Minibinder variants against a bacterial S23 ribosomal protein

A tyrosine in a loop stands out at this site on the bacterial S23 ribosomal protein, beside a helical surface of small polar, aliphatic and acidic side chains. The binder is a 66-residue miniprotein that meets the site with two helices.

Target sequence: MVMRKHQQLRVWQEAMDLVVSIYTMTSTFPSTERFGLASQMQRAAVSVPSNIAEGAARGSKPDFLRFLHIARGSLSELETQCQIAQRLGYTADISTLEIAINSVFSQLGGLIKHLKASL

Starting binder: NPPEKHEVSPEAKAALRRSFRRTRQRSGGDPKTMAAARAQLEWIARVDPTIRPENYLEEAADALDQ

Predicted complex (target, then binder):
Amino acid sequence: MVMRKHQQLRVWQEAMDLVVSIYTMTSTFPSTERFGLASQMQRAAVSVPSNIAEGAARGSKPDFLRFLHIARGSLSELETQCQIAQRLGYTADISTLEIAINSVFSQLGGLIKHLKASL
Amino acid sequence: NPPEKHEVSPEAKAALRRSFRRTRQRSGGDPKTMAAARAQLEWIARVDPTIRPENYLEEAADALDQ
């Protein structure tokens, strides 16, 4: 089985697990949010590993950096949406999601720093 | 309006176990964080009753194999 470059990145693997957590969490939302907040959170969550993968497939470090910054923006959007869901009472205390989100933030930051240092 | 029932795939359950293992490791098992994790799993169990929170919070041996 051929593994693509991004599939070997821990940050991508954790982002993929985060997507599962978000889909599982949003499945508990009221049905009135199926095409509202739930859909928005799912889209933001999917964007994180998708942009990591797209950046890793690009032929240059500056391109990779651009997509990593986009992934980081999507993660920030997702975190805000998780906080909104908690404030609306759609989900339990999101402390565990925050720990997972902060880990992905930290790894994105480390990867960005590494790539900048090698330019 | 109760959520639609469905069984989470074995692969998705594995992803959830990894996520909650990382939560425990990174929080140092902080009781407040572990209580929040249990509450989340109980919410998920409303969708998939085959999810038992204790199976996701107490899997220390698998963490050592990863």

All structures and effects on binding are computed from predictions of the complex, and none is measured. Each mutant is made from and compared with the current lead, which is initially the starting binder.

Mutant 1. With N1S/Q40A in place, the binder is predicted to fall far short of the current lead. Binder Gln40, on helix 2, hydrogen bonds to target Thr96, while the N-terminal Asn1 only grazes the target. The mutant has no reliable bound pose. Alanine cannot make that side-chain bond, a plausible cause, though the two changes cannot be separated.

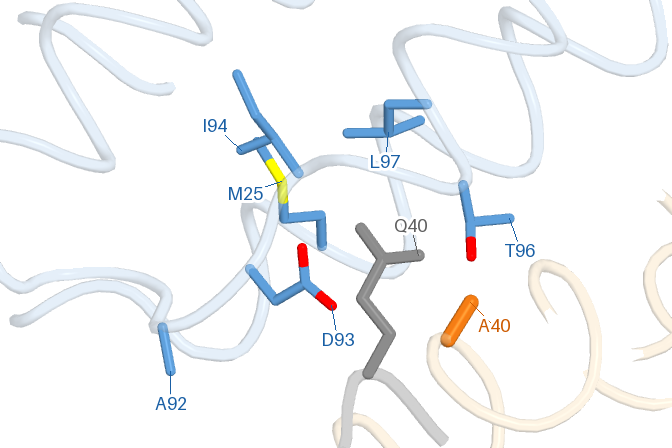
Q40A near target Asp93, Thr96 and Leu97, with the old side chain in gray, the new one in orange and target residues in blue. Throughout, dashed lines are the polar contacts of just the one model drawn; only those that persist from model to model count as bonds in the text.

Mutant 2. Consider A37V, which sharply worsens modelled binding. Binder Ala37 sits on helix 2, just within reach of target Thr96, and with valine there the complex cannot be placed with confidence. The branched side chain may be too bulky for the gap, or may suit the helix less well.

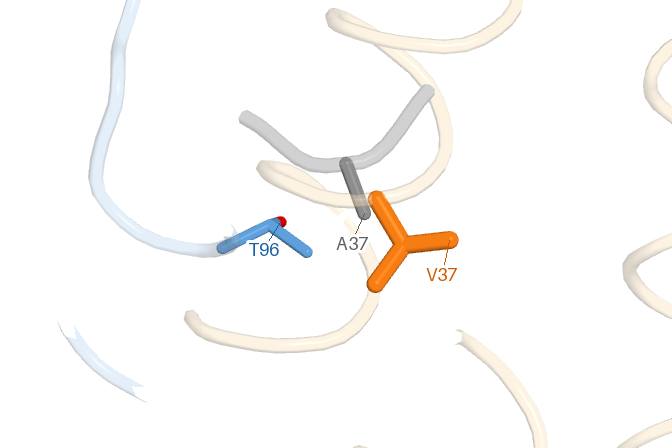
A37V beside target Thr96.

Mutant 3. Once I44N/V47T is in the sequence, affinity is expected to be much lower. On binder helix 2, Ile44 rests against target Thr24 and Val47 against target Thr28. No dependable pose remains after the changes. Threonine offers a methyl group as well as a hydroxyl, so making both partners polar may spoil useful nonpolar contact.

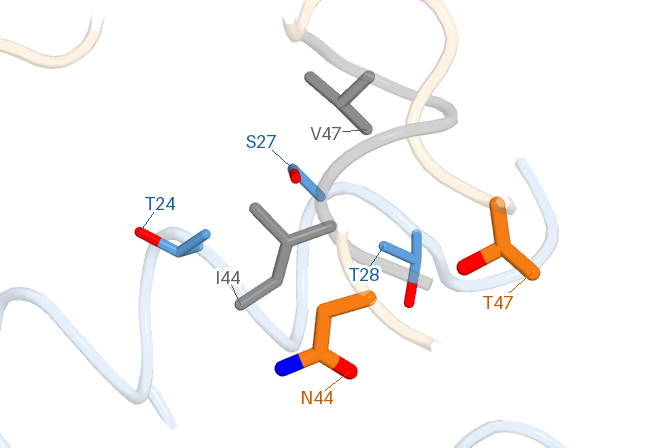
I44N/V47T laid onto the earlier pose, with target Thr24, Ser27 and Thr28.

Mutant 4. Relative to the current lead, A12V/R22Y is predicted to bind far worse. On binder helix 1, Arg22 lies against target Glu14 and forms a salt bridge with target Asp17, while Ala12 skims target Val20. The mutant's placement is uncertain. Tyrosine removes a positive charge from an acidic patch, although the larger residue at position 12 could also be responsible.

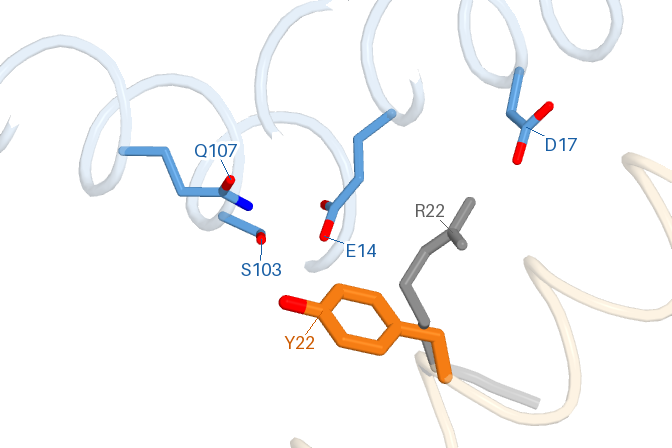
R22Y laid onto the earlier pose, near target Glu14 and Asp17.

Mutant 5. The modelled interface after A15R is less stable. Ala15, on binder helix 1, sits against target Val20. With arginine, the binder adopts a different pose in which the new side chain only brushes target Arg87, Leu88 and Gly89. A long, charged residue probably fits poorly in the close space beside the valine.

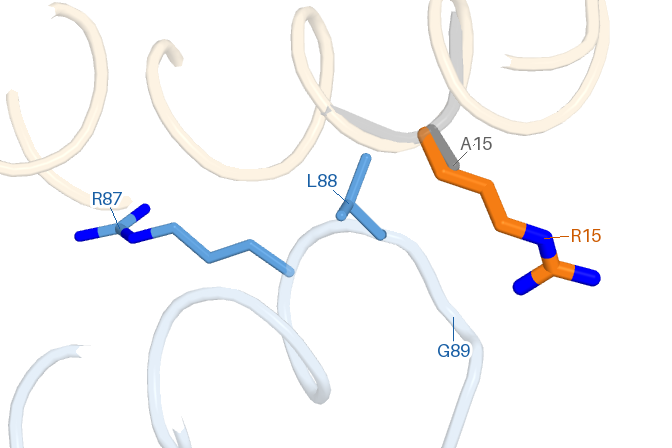
A15R with the old binder laid onto the new pose, near target Arg87, Leu88 and Gly89.

Mutant 6. With A12G in place, the binder is computed to underperform the current lead by a wide margin. Binder Ala12 has only marginal contact with target Val20, yet removing its methyl group leaves no convincing pose. The contacts do not explain so large an effect. Glycine's flexibility may weaken helix 1.

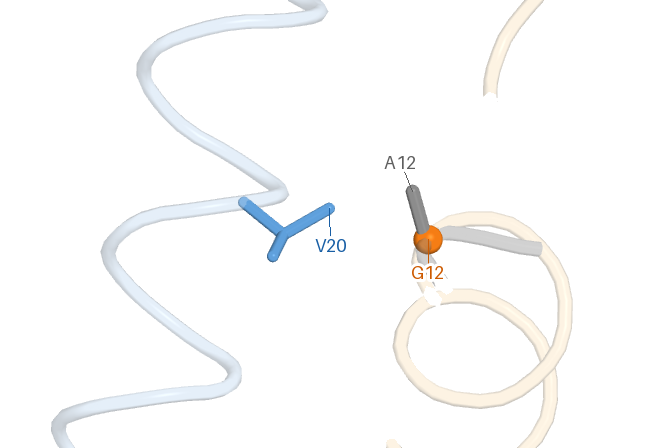
A12G beside target Val20.

Mutant 7. Consider T33I/W43Q, which greatly improves predicted binding. Both changes are on binder helix 2. Thr33 hardly reaches target Thr96 and Ile99, whereas Ile33 makes a hydrophobic contact with Ile99. Binder Trp43 lies across target Thr28 and the loop from Tyr90 to Ala92. Gln43 keeps the Thr28 contact and adds hydrogen bonds to that residue and to the backbone of Tyr90 and Ala92, while binder Ile44 loses contact with target Thr24. An amide plausibly suits exposed loop backbone, but either change could supply the gain. Both are carried forward in the new lead.

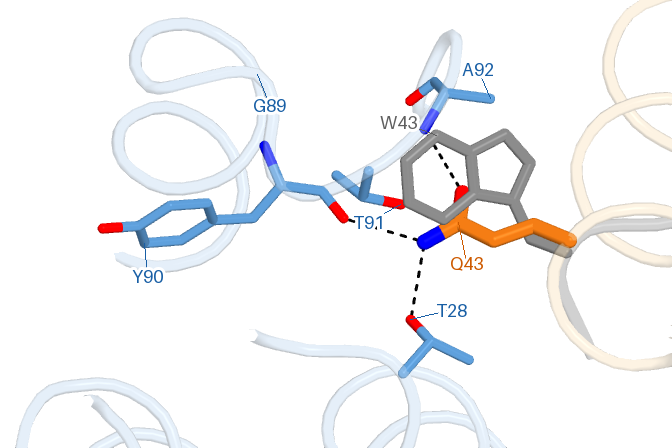
W43Q with target Thr28 and the loop from Gly89 to Ala92.

Mutant 8. Once I33M/Q40Y is in the sequence, computed affinity is much lower. Binder Met33 keeps the contact with target Ile99 and also reaches Ser95. Binder Tyr40 gives up the hydrogen bond to target Thr96, bonding instead to the backbone of Ser21 and lying against Met25 and Leu97. New hydrogen bonds appear elsewhere, but binder Ala15 and Leu16 lose contact with target Asp17 and Val20, respectively. The larger side chains may unseat helix 1, at a cost the added contacts do not repay.

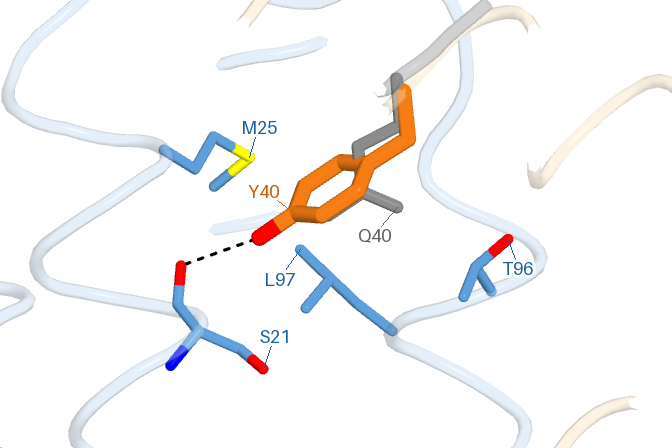
Q40Y among target Ser21, Met25, Thr96 and Leu97.

Mutant 9. Relative to the current lead, N1G/A12L is expected to bind far worse. In this lead, binder Asn1 hydrogen bonds to target Ser31 and binder Ala12 still just grazes target Val20. The mutant yields no trustworthy pose. Valine, glycine and leucine at position 12 all accompany large predicted losses, suggesting a preference for alanine, though only glycine is tested alone.

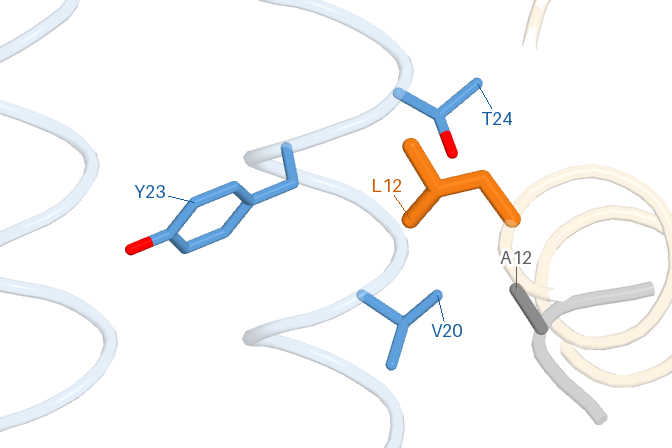
A12L near target Val20, Tyr23 and Thr24.

Mutant 10. The predicted interface after N1S/Q43G is much less stable. Binder Asn1 bonds to target Ser31, and binder Gln43 to target Thr28 and the loop backbone. With both replaced, no clear binding mode emerges. Losing the glutamine's bonds may matter in this lead, but its share of the effect is not isolated.

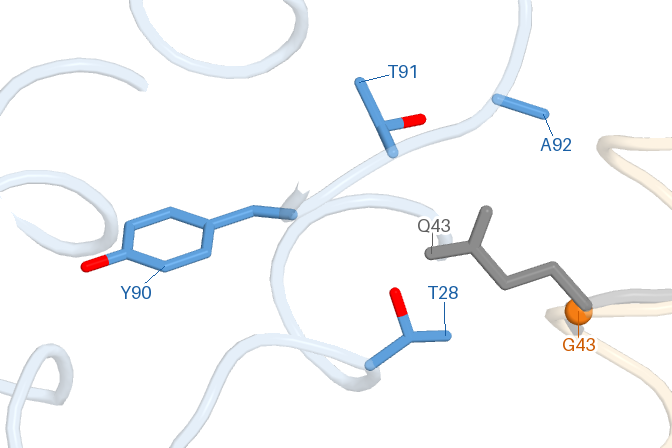
Q43G laid onto the earlier pose, with target Thr28, Tyr90, Thr91 and Ala92.

Mutant 11. With S19F in place, the binder is predicted to outbind the current lead. Ser19, on binder helix 1, scarcely meets target Asp17 and Ser21. Phe19 settles among target Ser21, Thr96, Leu97 and Ala100, and its ring probably fills a hollow between helices that serine leaves empty. Binder Leu16, Arg18 and Ile44 also gain close contact with target Ser21, Asp17 and Thr24, respectively. S19F joins T33I/W43Q in the lead.

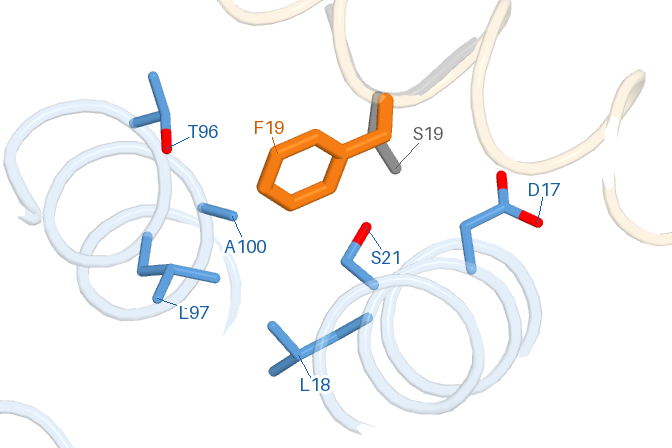
S19F among target Ser21, Thr96, Leu97 and Ala100.

Mutant 12. Consider A15L/R18G, which greatly weakens computed binding. Binder Leu15 touches target Asp17 and Val20 just as alanine does, but Gly18, also on helix 1, loses the arginine's salt bridge and nearly all contact with Asp17. Added contacts from binder Phe19 and Arg22 do not compensate. The lost charge, a more flexible helix and the bulk of leucine could each contribute.

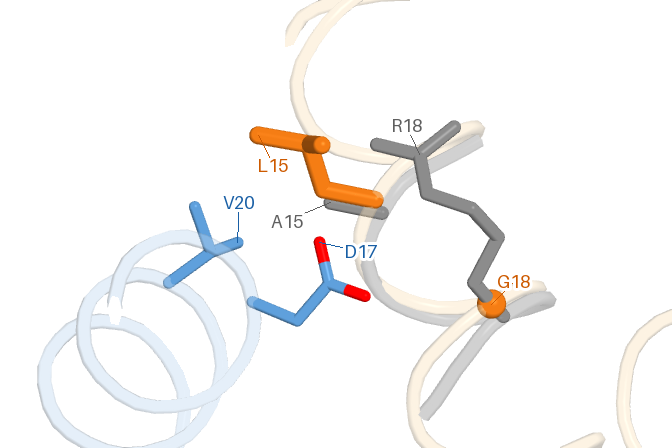
A15L/R18G beside target Asp17 and Val20.

Mutant 13. Once A15Y is in the sequence, predicted affinity is far lower. Binder Tyr15 stays against target Val20 but loses alanine's contact with target Asp17. That difference is small for such a drop. Taken with the arginine and leucine mutants, it suggests that position 15 has little room.

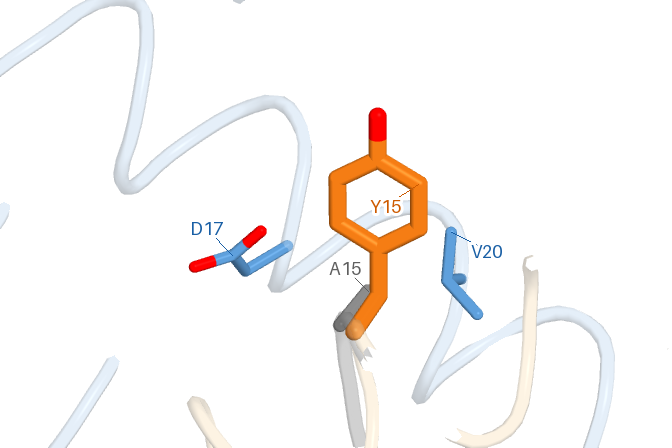
A15Y beside target Asp17 and Val20.

Mutant 14. Relative to the current lead, R18Y/I44F is modelled as binding much worse. Binder Arg18 pairs with target Asp17 and binder Ile44 rests on target Thr24, but the mutant has no well-defined pose. Tyrosine cannot replace the charge, and phenylalanine may crowd the threonine, so either change could be at fault.

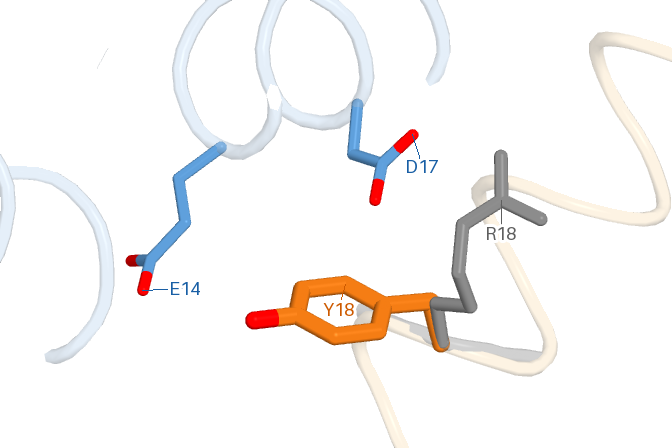
R18Y laid onto the earlier pose, near target Glu14 and Asp17.

Mutant 15. The computed interface after N1M is about as stable as before. In the current lead, binder Asn1 makes no lasting contact with the target, and neither does methionine. The terminal residue appears to contribute little here, and the change is not kept.

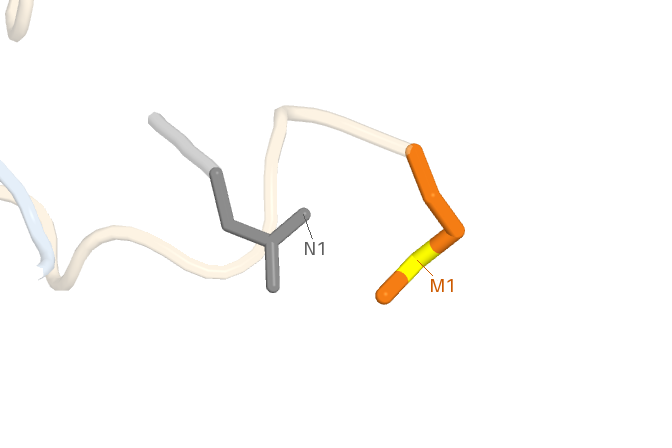
N1M with the old binder laid onto the new pose and no target residue close enough to draw.

Mutant 16. With V8L/Q43G in place, the binder is predicted to roughly match the current lead. Binder Gly43 loses the hydrogen bonds to target Thr28 and the Tyr90 backbone, and binder Leu16, Phe20 and Val47 also give up contacts. In the binder's N-terminal loop, however, Leu8 lies against target Thr24, which Val8 hardly reaches. This contact or the presence of Phe19 may explain why Q43G is tolerated here, unlike in mutant 10, which also carries N1S. The lead stays unchanged.

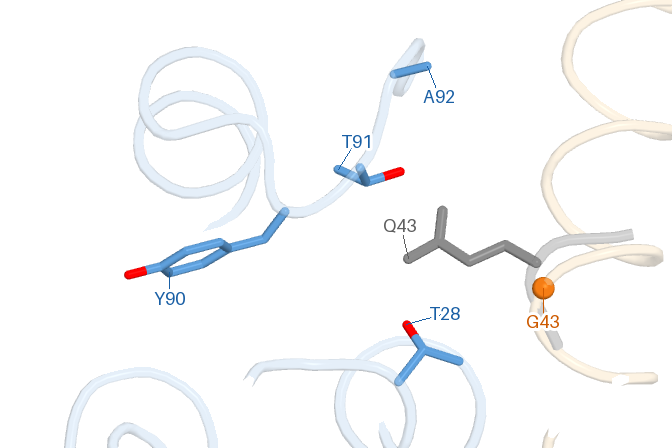
Q43G with target Thr28, Tyr90, Thr91 and Ala92.

Mutant 17. Consider R18K, which worsens predicted binding. Binder Lys18 still lies against target Asp17 but does not form the arginine's salt bridge. Since the charge is retained, the reach and geometry of arginine's guanidinium group probably matter.

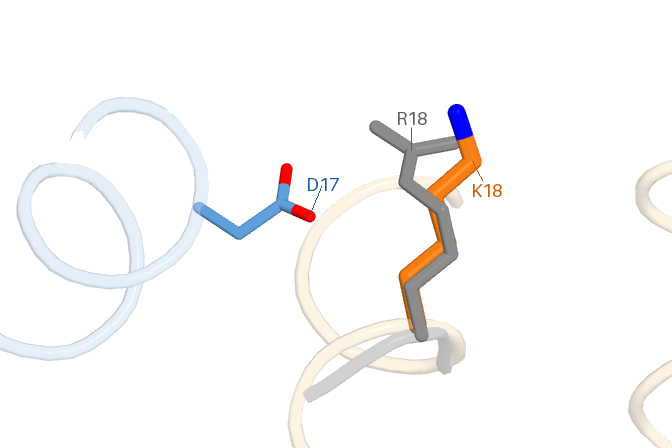
R18K beside target Asp17.

Mutant 18. Once N1S/Q43E is in the sequence, affinity is expected to fall steeply. Binder position 1 has no stable contact before or after. Binder Glu43 loses the glutamine's hold on target Thr28 and the Tyr90 backbone, the pose shifts, and binder Leu16 leaves target Ser21. A carboxylate cannot donate a hydrogen bond to a backbone carbonyl and is costly to bury, so it may be less welcome than having no side chain, although N1S is not ruled out.

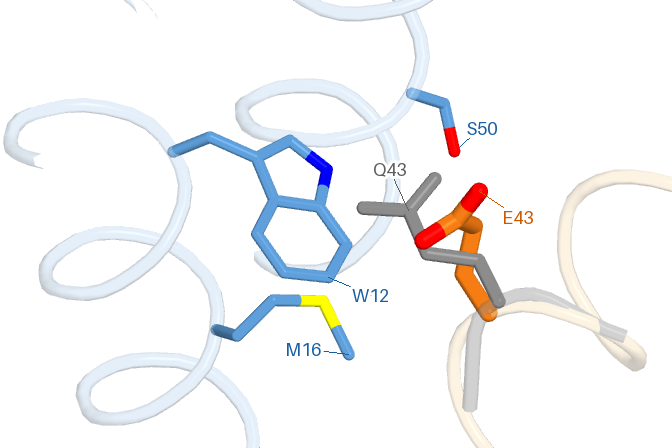
Q43E with the old binder laid onto the new pose, near target Trp12, Met16 and Ser50.

Mutant 19. Relative to the current lead, F19W/R26K is predicted to bind far worse. Binder Phe19 occupies the hollow by target Leu97 and Ala100. Further along helix 1, Arg26 forms a salt bridge with target Glu14, touches Ile99 and hydrogen bonds to Ser103. The mutant cannot be placed reliably. Tryptophan may be too large for the hollow, or lysine unable to serve all the arginine's partners.

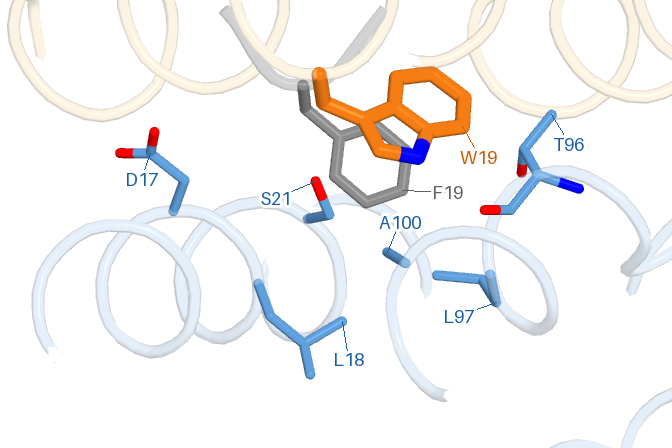
F19W laid onto the earlier pose, among target Ser21, Thr96, Leu97 and Ala100.

The best design in the series is mutant 11, which carries S19F/T33I/W43Q. It has a confidently modelled interface and is predicted to bind far better than the start.

Final binder: NPPEKHEVSPEAKAALRRFFRRTRQRSGGDPKIMAAARAQLEQIARVDPTIRPENYLEEAADALDQ

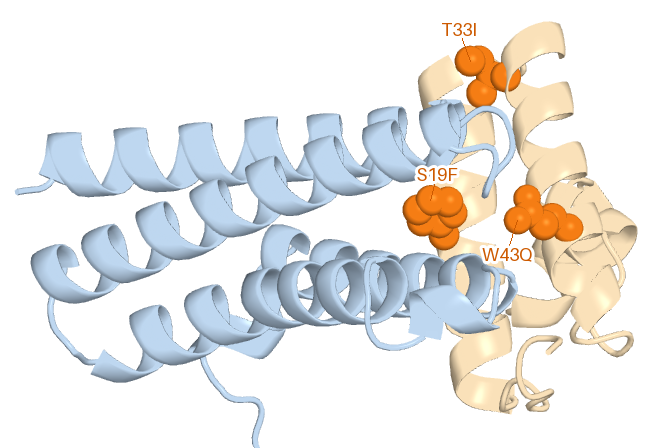
The whole final complex, with the target in pale blue, the binder in pale orange and the S19F/T33I/W43Q side chains as orange spheres.

On binder helix 1, the predictions favor arginines at 18, 22 and 26 facing target Glu14 and Asp17. The evidence is clearest at 18, where even lysine falls short. They also favor phenylalanine at 19, between target Ser21, Thr96, Leu97 and Ala100, with binder Leu16, Phe20 and Thr23 supplying nearby contact. Binder positions 12 and 15 do best as alanine, as does 37 on helix 2.

Elsewhere on helix 2, where the evidence comes from paired changes, the predictions favor aliphatic residues at 33, 44 and 47 against target Ile99, Thr24 and Thr28, respectively. Glutamine suits 40 and 43, bonding to target Thr96 and to Thr28 and the Tyr90 backbone, although Gln43 is dispensable alongside binder Leu8 and Phe19. The changes to avoid on these predictions are added bulk at the three alanines, glycine at 12, loss of the arginines and, less certainly, a negative charge at 43 or larger side chains at 19, 40 and 44.